Biochemist: The target is a Panacea domain-containing protein from Pseudomonadota: MTSAIAVAQAFLDLAAKEGRSLTNMQLQKLVFFSHGIHLAAFGEALIHDPVKAWDFGPVIPPLYEKLQRFGRGDVARELAPETRDTLDPAGKEFQAIRAVWKAYGKKDGWSLSEISHLDGSPWDEIWNKRRMRYCEIPNDLIRSYYSDRVKHTGTSQVA

The starting nanobody is: EVQLVESGGGLVQPGGSLRLSCAASGFSLSFKDMGWFRQAPGQEREFVALISTGGKYTDYSDSAKGRFTISRDNAKNTVYLQMNSLKPEDTGVYFCAAMQTSEGDSSFIYSIHWGQGTQVTVSS

Co-folded model of the target and the binder:
Amino acid sequence: MTSAIAVAQAFLDLAAKEGRSLTNMQLQKLVFFSHGIHLAAFGEALIHDPVKAWDFGPVIPPLYEKLQRFGRGDVARELAPETRDTLDPAGKEFQAIRAVWKAYGKKDGWSLSEISHLDGSPWDEIWNKRRMRYCEIPNDLIRSYYSDRVKHTGTSQVA
Amino acid sequence: EVQLVESGGGLVQPGGSLRLSCAASGFSLSFKDMGWFRQAPGQEREFVALISTGGKYTDYSDSAKGRFTISRDNAKNTVYLQMNSLKPEDTGVYFCAAMQTSEGDSSFIYSIHWGQGTQVTVSS
Repeated sequence: MTSAIAVAQAFLDLAAKEGRSLTNMQLQKLVFFSHGIHLAAFGEALIHDPVKAWDFGPVIPPLYEKLQRFGRGDVARELAPETRDTLDPAGKEFQAIRAVWKAYGKKDGWSLSEISHLDGSPWDEIWNKRRMRYCEIPNDLIRSYYSDRVKHTGTSQVA
Repeated sequence: EVQLVESGGGLVQPGGSLRLSCAASGFSLSFKDMGWFRQAPGQEREFVALISTGGKYTDYSDSAKGRFTISRDNAKNTVYLQMNSLKPEDTGVYFCAAMQTSEGDSSFIYSIHWGQGTQVTVSS
């Protein structure tokens, strides 16, 4: 389990290797999706920070506060370089980060927000169906939804 | 055909040891992250151990740390789980898994390919 800021720095590093920058909205969604995949694949939380349902989708408030000074613009590549040593590039945390980067890393913030708003998504459940706006999105709800984003094959598939 | 076949399960007394093997056929383990998961009756399948492609990085669940060791032998296309100091709560079916990012399938973000499982029973 790590911080959302550490995961954001990992995404900034992946983007930098491709000569790209990321915005606050992109980072909020990419970190959230990584947390969802990590829960679904390993049954364990990726981040210890709370995820909340805000107007434009899932937001992680400690990360949002760190990124506010960039407004809608590109986030600095060296957001939290000290966090790099807390994540092993070969570990299960980075497996989730790379999987999300491959699937969503080239999408803009609006496209990622739309994906987070899909009918039945964790955000949609809290924000629209339960009408618990600005409340925490529980990890069990996130895990249940992202279980459908993990493909299971082989002799003993999980139902 | 891609298959993972686990072996080495059985009945053991508390405090005993077992070594599980997972043999792959139809593909090479050399470029896969590999793991062990387990499932007790009436429970969800849970993560036990992971070993990276190069074998230099391993990770364990809290219940496995200090007691279990994952290893790989890429020349034999096989992954192992050495289980020591076994407890009754370790009882369950143990599954080998090959894990990877999805190859351009937009419906899925991550993929897990499962073996058949091998039963481990720890009983006094």

Structural biologist: All the structures and binding outcomes here are computed predictions, not measurements.

Biochemist: Numbering sequentially along each chain, the binder's CDR3 residue Ile109 touches target Ile37, Ala99, Val100, Ala103, Tyr104 and Arg149, and pairs backbones with Arg149. Is the I109G variant a stronger or weaker binder than the start?

Structural biologist: Far weaker, by prediction, and it cannot be placed reliably on the target. Glycine probably empties a largely hydrophobic pocket and loosens the backbone. The start remains the parent, meaning the best design so far.

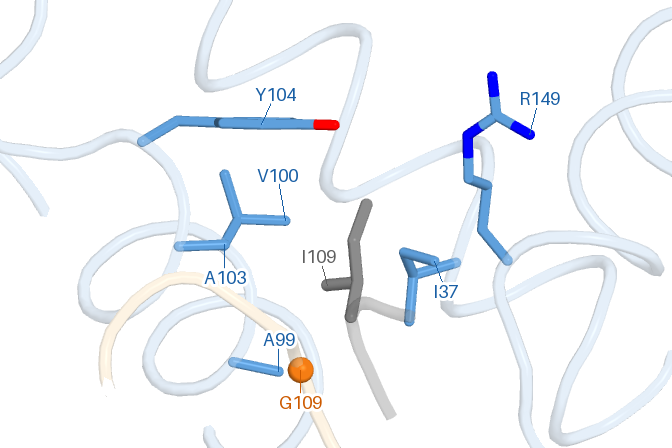
I109G laid onto the parent's pose, with the old side chain gray, the new residue orange and target residues including Ile37, Val100 and Tyr104 blue. Throughout, dashed lines are the polar contacts of just the one model drawn; the description keeps to bonds found in a majority of the models.

Biochemist: Neighboring Phe108 lies against target Arg149, Val150 and Lys151. Suppose F108I is introduced. What happens to binding?

Structural biologist: It is expected to weaken greatly, so the parent stays. Ile108 loses target Val150, and binder Ile109 loses target Val100. A flat ring may cover this stretch better than a branched side chain.

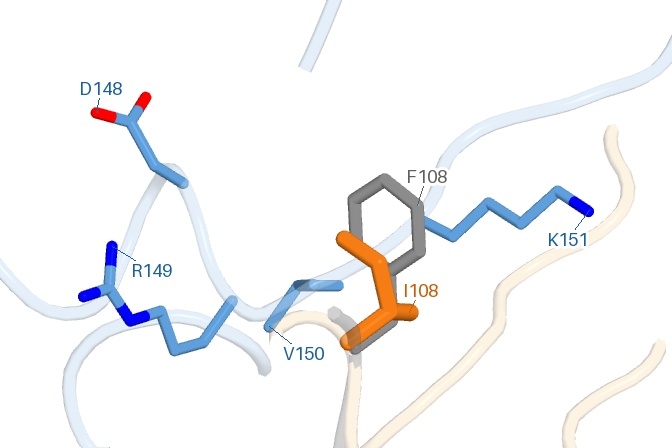
F108I beside target Asp148, Arg149, Val150 and Lys151.

Biochemist: In CDR1, Asp33 touches and hydrogen-bonds to target Gln95. Can you tell me whether D33F improves or worsens binding?

Structural biologist: It improves predicted binding and becomes the parent. Phe33 gives up the hydrogen bond but rests on target Ala90 and Gln95. The ring plausibly covers more surface without the cost of burying a charge.

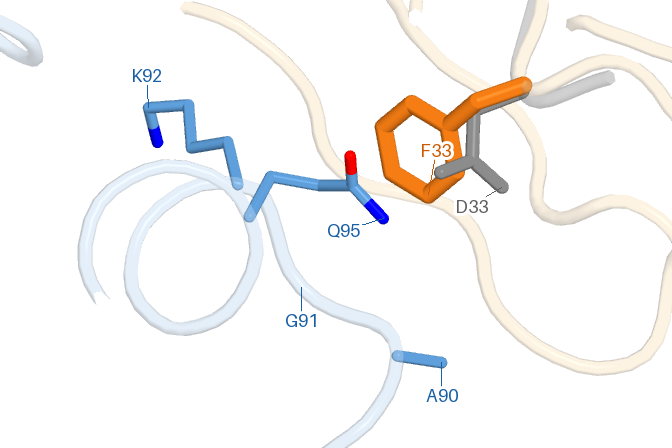
D33F with target Ala90, Gly91, Lys92 and Gln95.

Biochemist: Binder Ile109 fills its pocket, while CDR3's His113 hydrogen-bonds to target Thr153 and touches Gly154. Would I109A/H113Y disrupt binding?

Structural biologist: Yes, modelled binding falls, and neither mutation is kept. Ala109 retains its backbone bond but packs only against target Ile37, and Tyr113 touches target Thr153 without the hydrogen bond. I suspect the underfilled pocket, though either change could contribute.

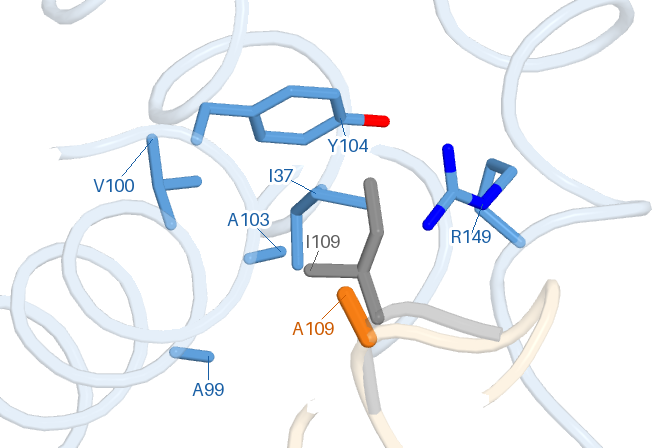
I109A among target Ile37, Ala99, Val100, Ala103, Tyr104 and Arg149.

Biochemist: CDR2's Asp59 forms a salt bridge with target Lys92 but sits near the like-charged Glu93. Frankly, is changing it along with that histidine, as D59Q/H113Q, bad news?

Structural biologist: No, the prediction is neutral, and the parent stands. Gln59 hydrogen-bonds to target Glu93 and the Lys92 backbone, while Gln113 only grazes target Thr153 and Gly154. New bonds and relief from repulsion may offset what is lost.

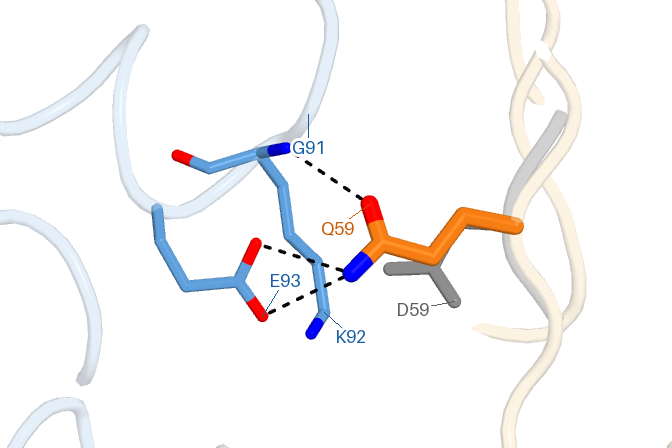
D59Q near target Gly91, Lys92 and Glu93.

Biochemist: Ser52 in CDR2 just brushes target Ala90, as Ser107 in CDR3 does target Arg149. Is S52N/S107R stronger or weaker than the parent?

Structural biologist: Stronger, as computed, so both carry forward. Each new residue still makes only glancing contact, although binder Arg45 gains a hydrogen bond to the target's Val158 backbone. Arg107 might be attracted to nearby target Asp148, but the contacts don't clearly explain the gain.

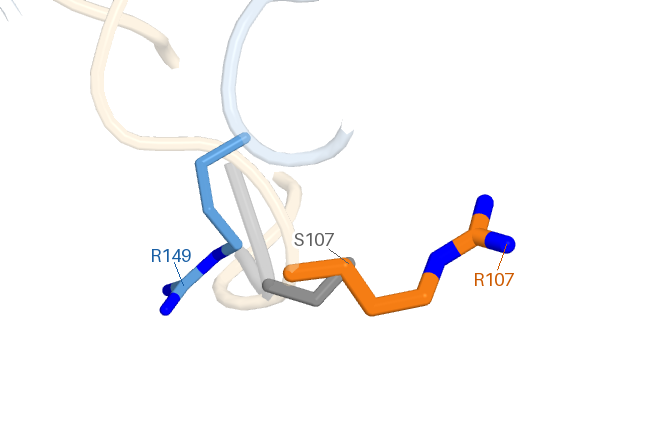
S107R beside target Arg149.

Biochemist: Binder Asn52 skims target Ala90, CDR3's Thr101 touches target Ala99 and Lys102, and Ile109 sits in its pocket. What happens if N52R/T101I/I109V goes in?

Structural biologist: Binding is predicted to improve, making this the parent. Arg52 lies against target Ala90 and hydrogen-bonds to its backbone, despite the target's Arg98 nearby. Ile101 meets Gln95, Arg98 and Ala99 on a target helix, and Val109 still fills the pocket. Longer reach at 52 and more nonpolar surface at 101 may help, but no mutation can be credited alone.

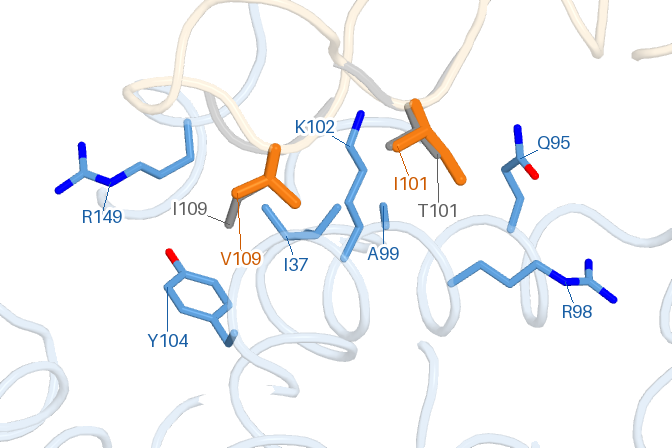
I109V and T101I with target residues including Ile37, Gln95, Arg98, Ala99 and Tyr104.

Biochemist: Binder His113 still hydrogen-bonds to target Thr153. Would H113P disrupt binding?

Structural biologist: Yes, severely in the prediction, with no dependable pose, so it is dropped. The flanking binder residues, Ile112 and Trp114, pair with the target's backbone, and proline probably distorts that strand.

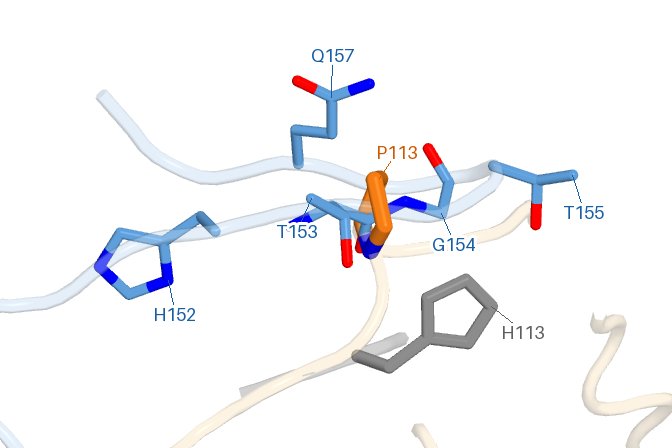
H113P laid onto the parent's pose, near target His152, Thr153, Gly154 and Thr155.

Biochemist: Binder Phe33 now contacts target Gly91, Lys92 and Gln95, and CDR2's Leu50 also touches that lysine. Is F33M/L50I bad news?

Structural biologist: Yes, predicted binding suffers badly, and the parent stays. No trustworthy pose emerges. Losing the ring may matter, but this round alone cannot separate the mutations.

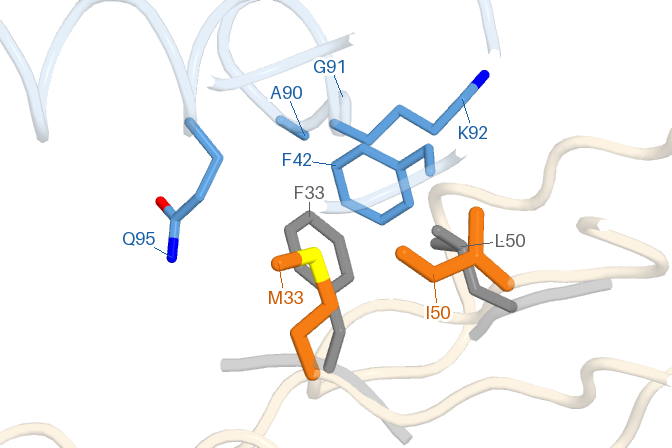
F33M/L50I laid onto the parent's pose, with target Phe42, Ala90, Gly91, Lys92 and Gln95.

Biochemist: Then take only the leucine against target Lys92. Is L50I stronger or weaker than the parent?

Structural biologist: Neither; it is predicted to be about on par and isn't kept. Ile50 retains target Lys92 and adds Phe42. That points to F33M, alone or in combination, as the previous round's problem, perhaps because flexible methionine cannot replace a flat ring.

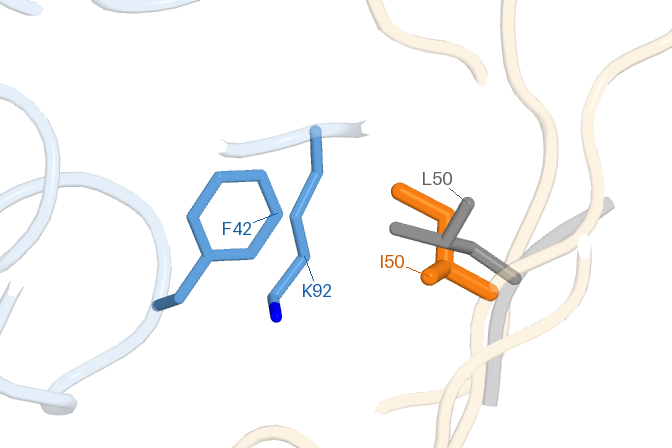
L50I with target Phe42 and Lys92.

Biochemist: CDR3's Ile112 nestles against target Ala41 and Val150, with backbone bonds to Lys151 and Thr153. Suppose it becomes glutamine, I112Q. What happens?

Structural biologist: Binding is expected to weaken sharply, so isoleucine stays. The pose shifts and Gln112 hydrogen-bonds to target Lys52 instead. Binder Glu44 loses its salt bridge to target Arg143, and binder Phe47 leaves target Phe42 and Lys92. A polar amide probably suits the original nonpolar patch poorly.

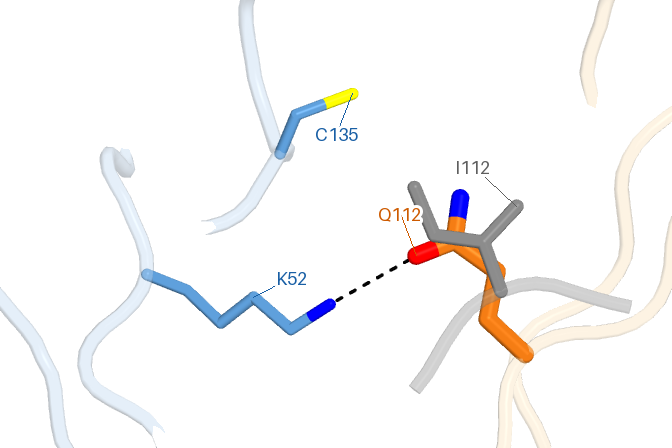
I112Q with target Lys52 and Cys135, the parent laid onto the variant's pose.

Biochemist: Back to binder Phe33 and Leu50, both on target Lys92, and Val109 in the pocket. Does F33W/L50Q/V109L improve or worsen binding?

Structural biologist: It worsens computed binding and is set aside. Trp33 and Gln50 contact target Gln95 but leave Lys92, Leu109 loses target Ala99, Val100 and Ala103, and binder Arg52 lets go of target Ala90. The bulkier residues may fit less snugly, though the blame can't be assigned.

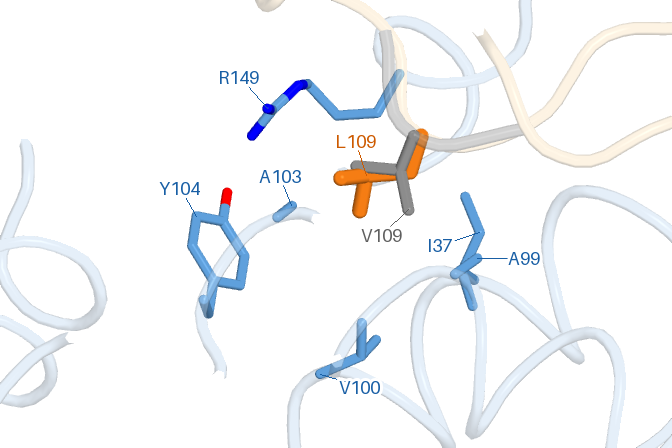
V109L among target Ile37, Ala99, Val100, Ala103, Tyr104 and Arg149.

Biochemist: CDR3's Tyr110 touches target Ala41, Phe42 and Gln95, pairing backbones with Arg149 and Lys151. Would Y110L disrupt binding?

Structural biologist: No, modelled binding looks undisturbed, and the parent stands. Leu110 packs against target Ile37 and Ala99 instead and keeps the backbone bond to Lys151. One set of hydrophobic contacts apparently substitutes for another.

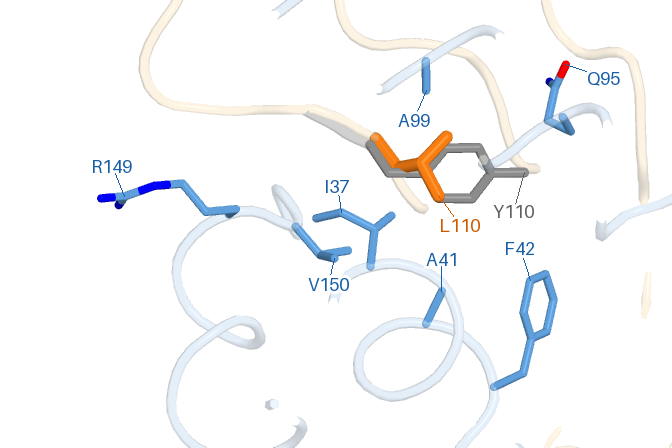
Y110L with target residues including Ile37, Ala41, Phe42, Gln95 and Ala99.

Biochemist: Binder Asp59 has its salt bridge to target Lys92, and Ile112 its contacts with target Ala41 and Val150. Honestly, is D59N/I112L bad news?

Structural biologist: No, it's predicted to be neutral, and the parent is unchanged. Asn59 hydrogen-bonds to target Lys92, while Leu112 loses target Val150 but keeps Ala41 and the backbone pairing. The salt bridge seems dispensable, and leucine probably preserves the nonpolar character that glutamine lacks.

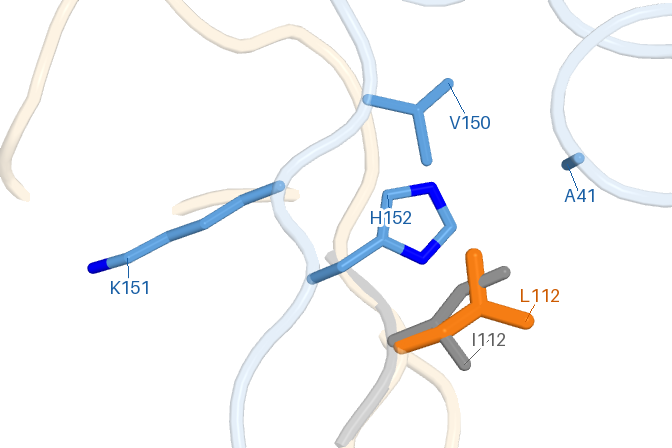
I112L beside target Ala41, Val150, Lys151 and His152.

Biochemist: Binder Ile101 lies on the target helix, while Val109 and Tyr110 combine packing with backbone pairing. Is I101T/V109P/Y110Q stronger or weaker than the parent?

Structural biologist: Far weaker in the prediction, with no credible pose, so it is discarded. Proline lacks the amide hydrogen for backbone pairing, and the other mutations remove hydrophobic surface. Any of these could contribute.

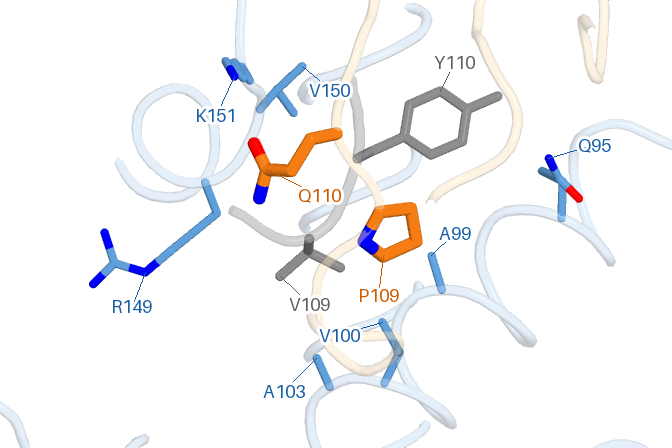
V109P and Y110Q laid onto the parent's pose, near target residues including Gln95, Ala99, Arg149 and Lys151.

Biochemist: Binder Phe108 covers target Arg149 through Lys151, next to Val109 in the pocket. What would F108Y/V109M do to binding?

Structural biologist: Little change is predicted, so the parent stays. Tyr108 keeps the ring's contacts, and Met109 keeps the backbone bond and the pocket, apart from target Ala99. That fits a preference for an aromatic residue followed by a hydrophobic one.

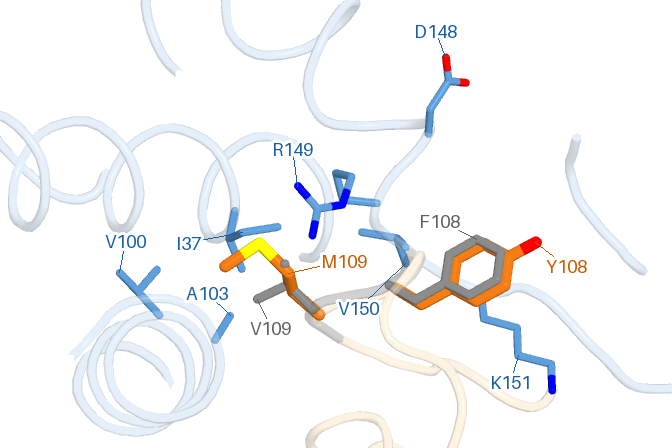
F108Y/V109M with target residues including Ile37, Val100, Ala103, Arg149, Val150 and Lys151.

Biochemist: Which design ranks best overall?

Structural biologist: The one carrying D33F/S52R/T101I/S107R/I109V, predicted to bind far better than the start: EVQLVESGGGLVQPGGSLRLSCAASGFSLSFKFMGWFRQAPGQEREFVALIRTGGKYTDYSDSAKGRFTISRDNAKNTVYLQMNSLKPEDTGVYFCAAMQISEGDSRFVYSIHWGQGTQVTVSS

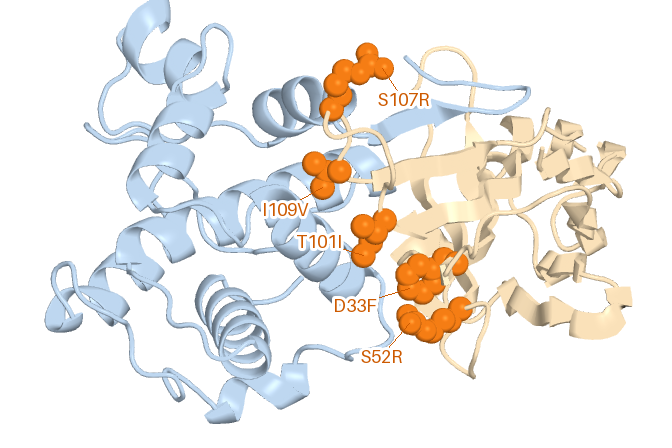
The whole final complex, with the target pale blue, the binder pale orange and side chains that differ from the start as orange spheres.

Biochemist: So what does this target want from a binder?

Structural biologist: The predictions favor a binder whose residues 109 to 115 pair with the target's backbone between Arg149 and Ser156. Along that edge they favor an aromatic ring at 108, a pocket-filling hydrophobic residue such as valine or isoleucine at 109, tyrosine or leucine at 110, and isoleucine or leucine at 112. Facing target Ala90 to Ala99, they favor binder Phe33, while Arg52, Ile101 and the more distant Arg107 have support only in combinations. Binder position 50 tolerates isoleucine, and 59 appears to accept neutral amides. They argue against tiny residues at 109, losing the ring at 33 or 108, a polar side chain at 112, and proline within the paired strand.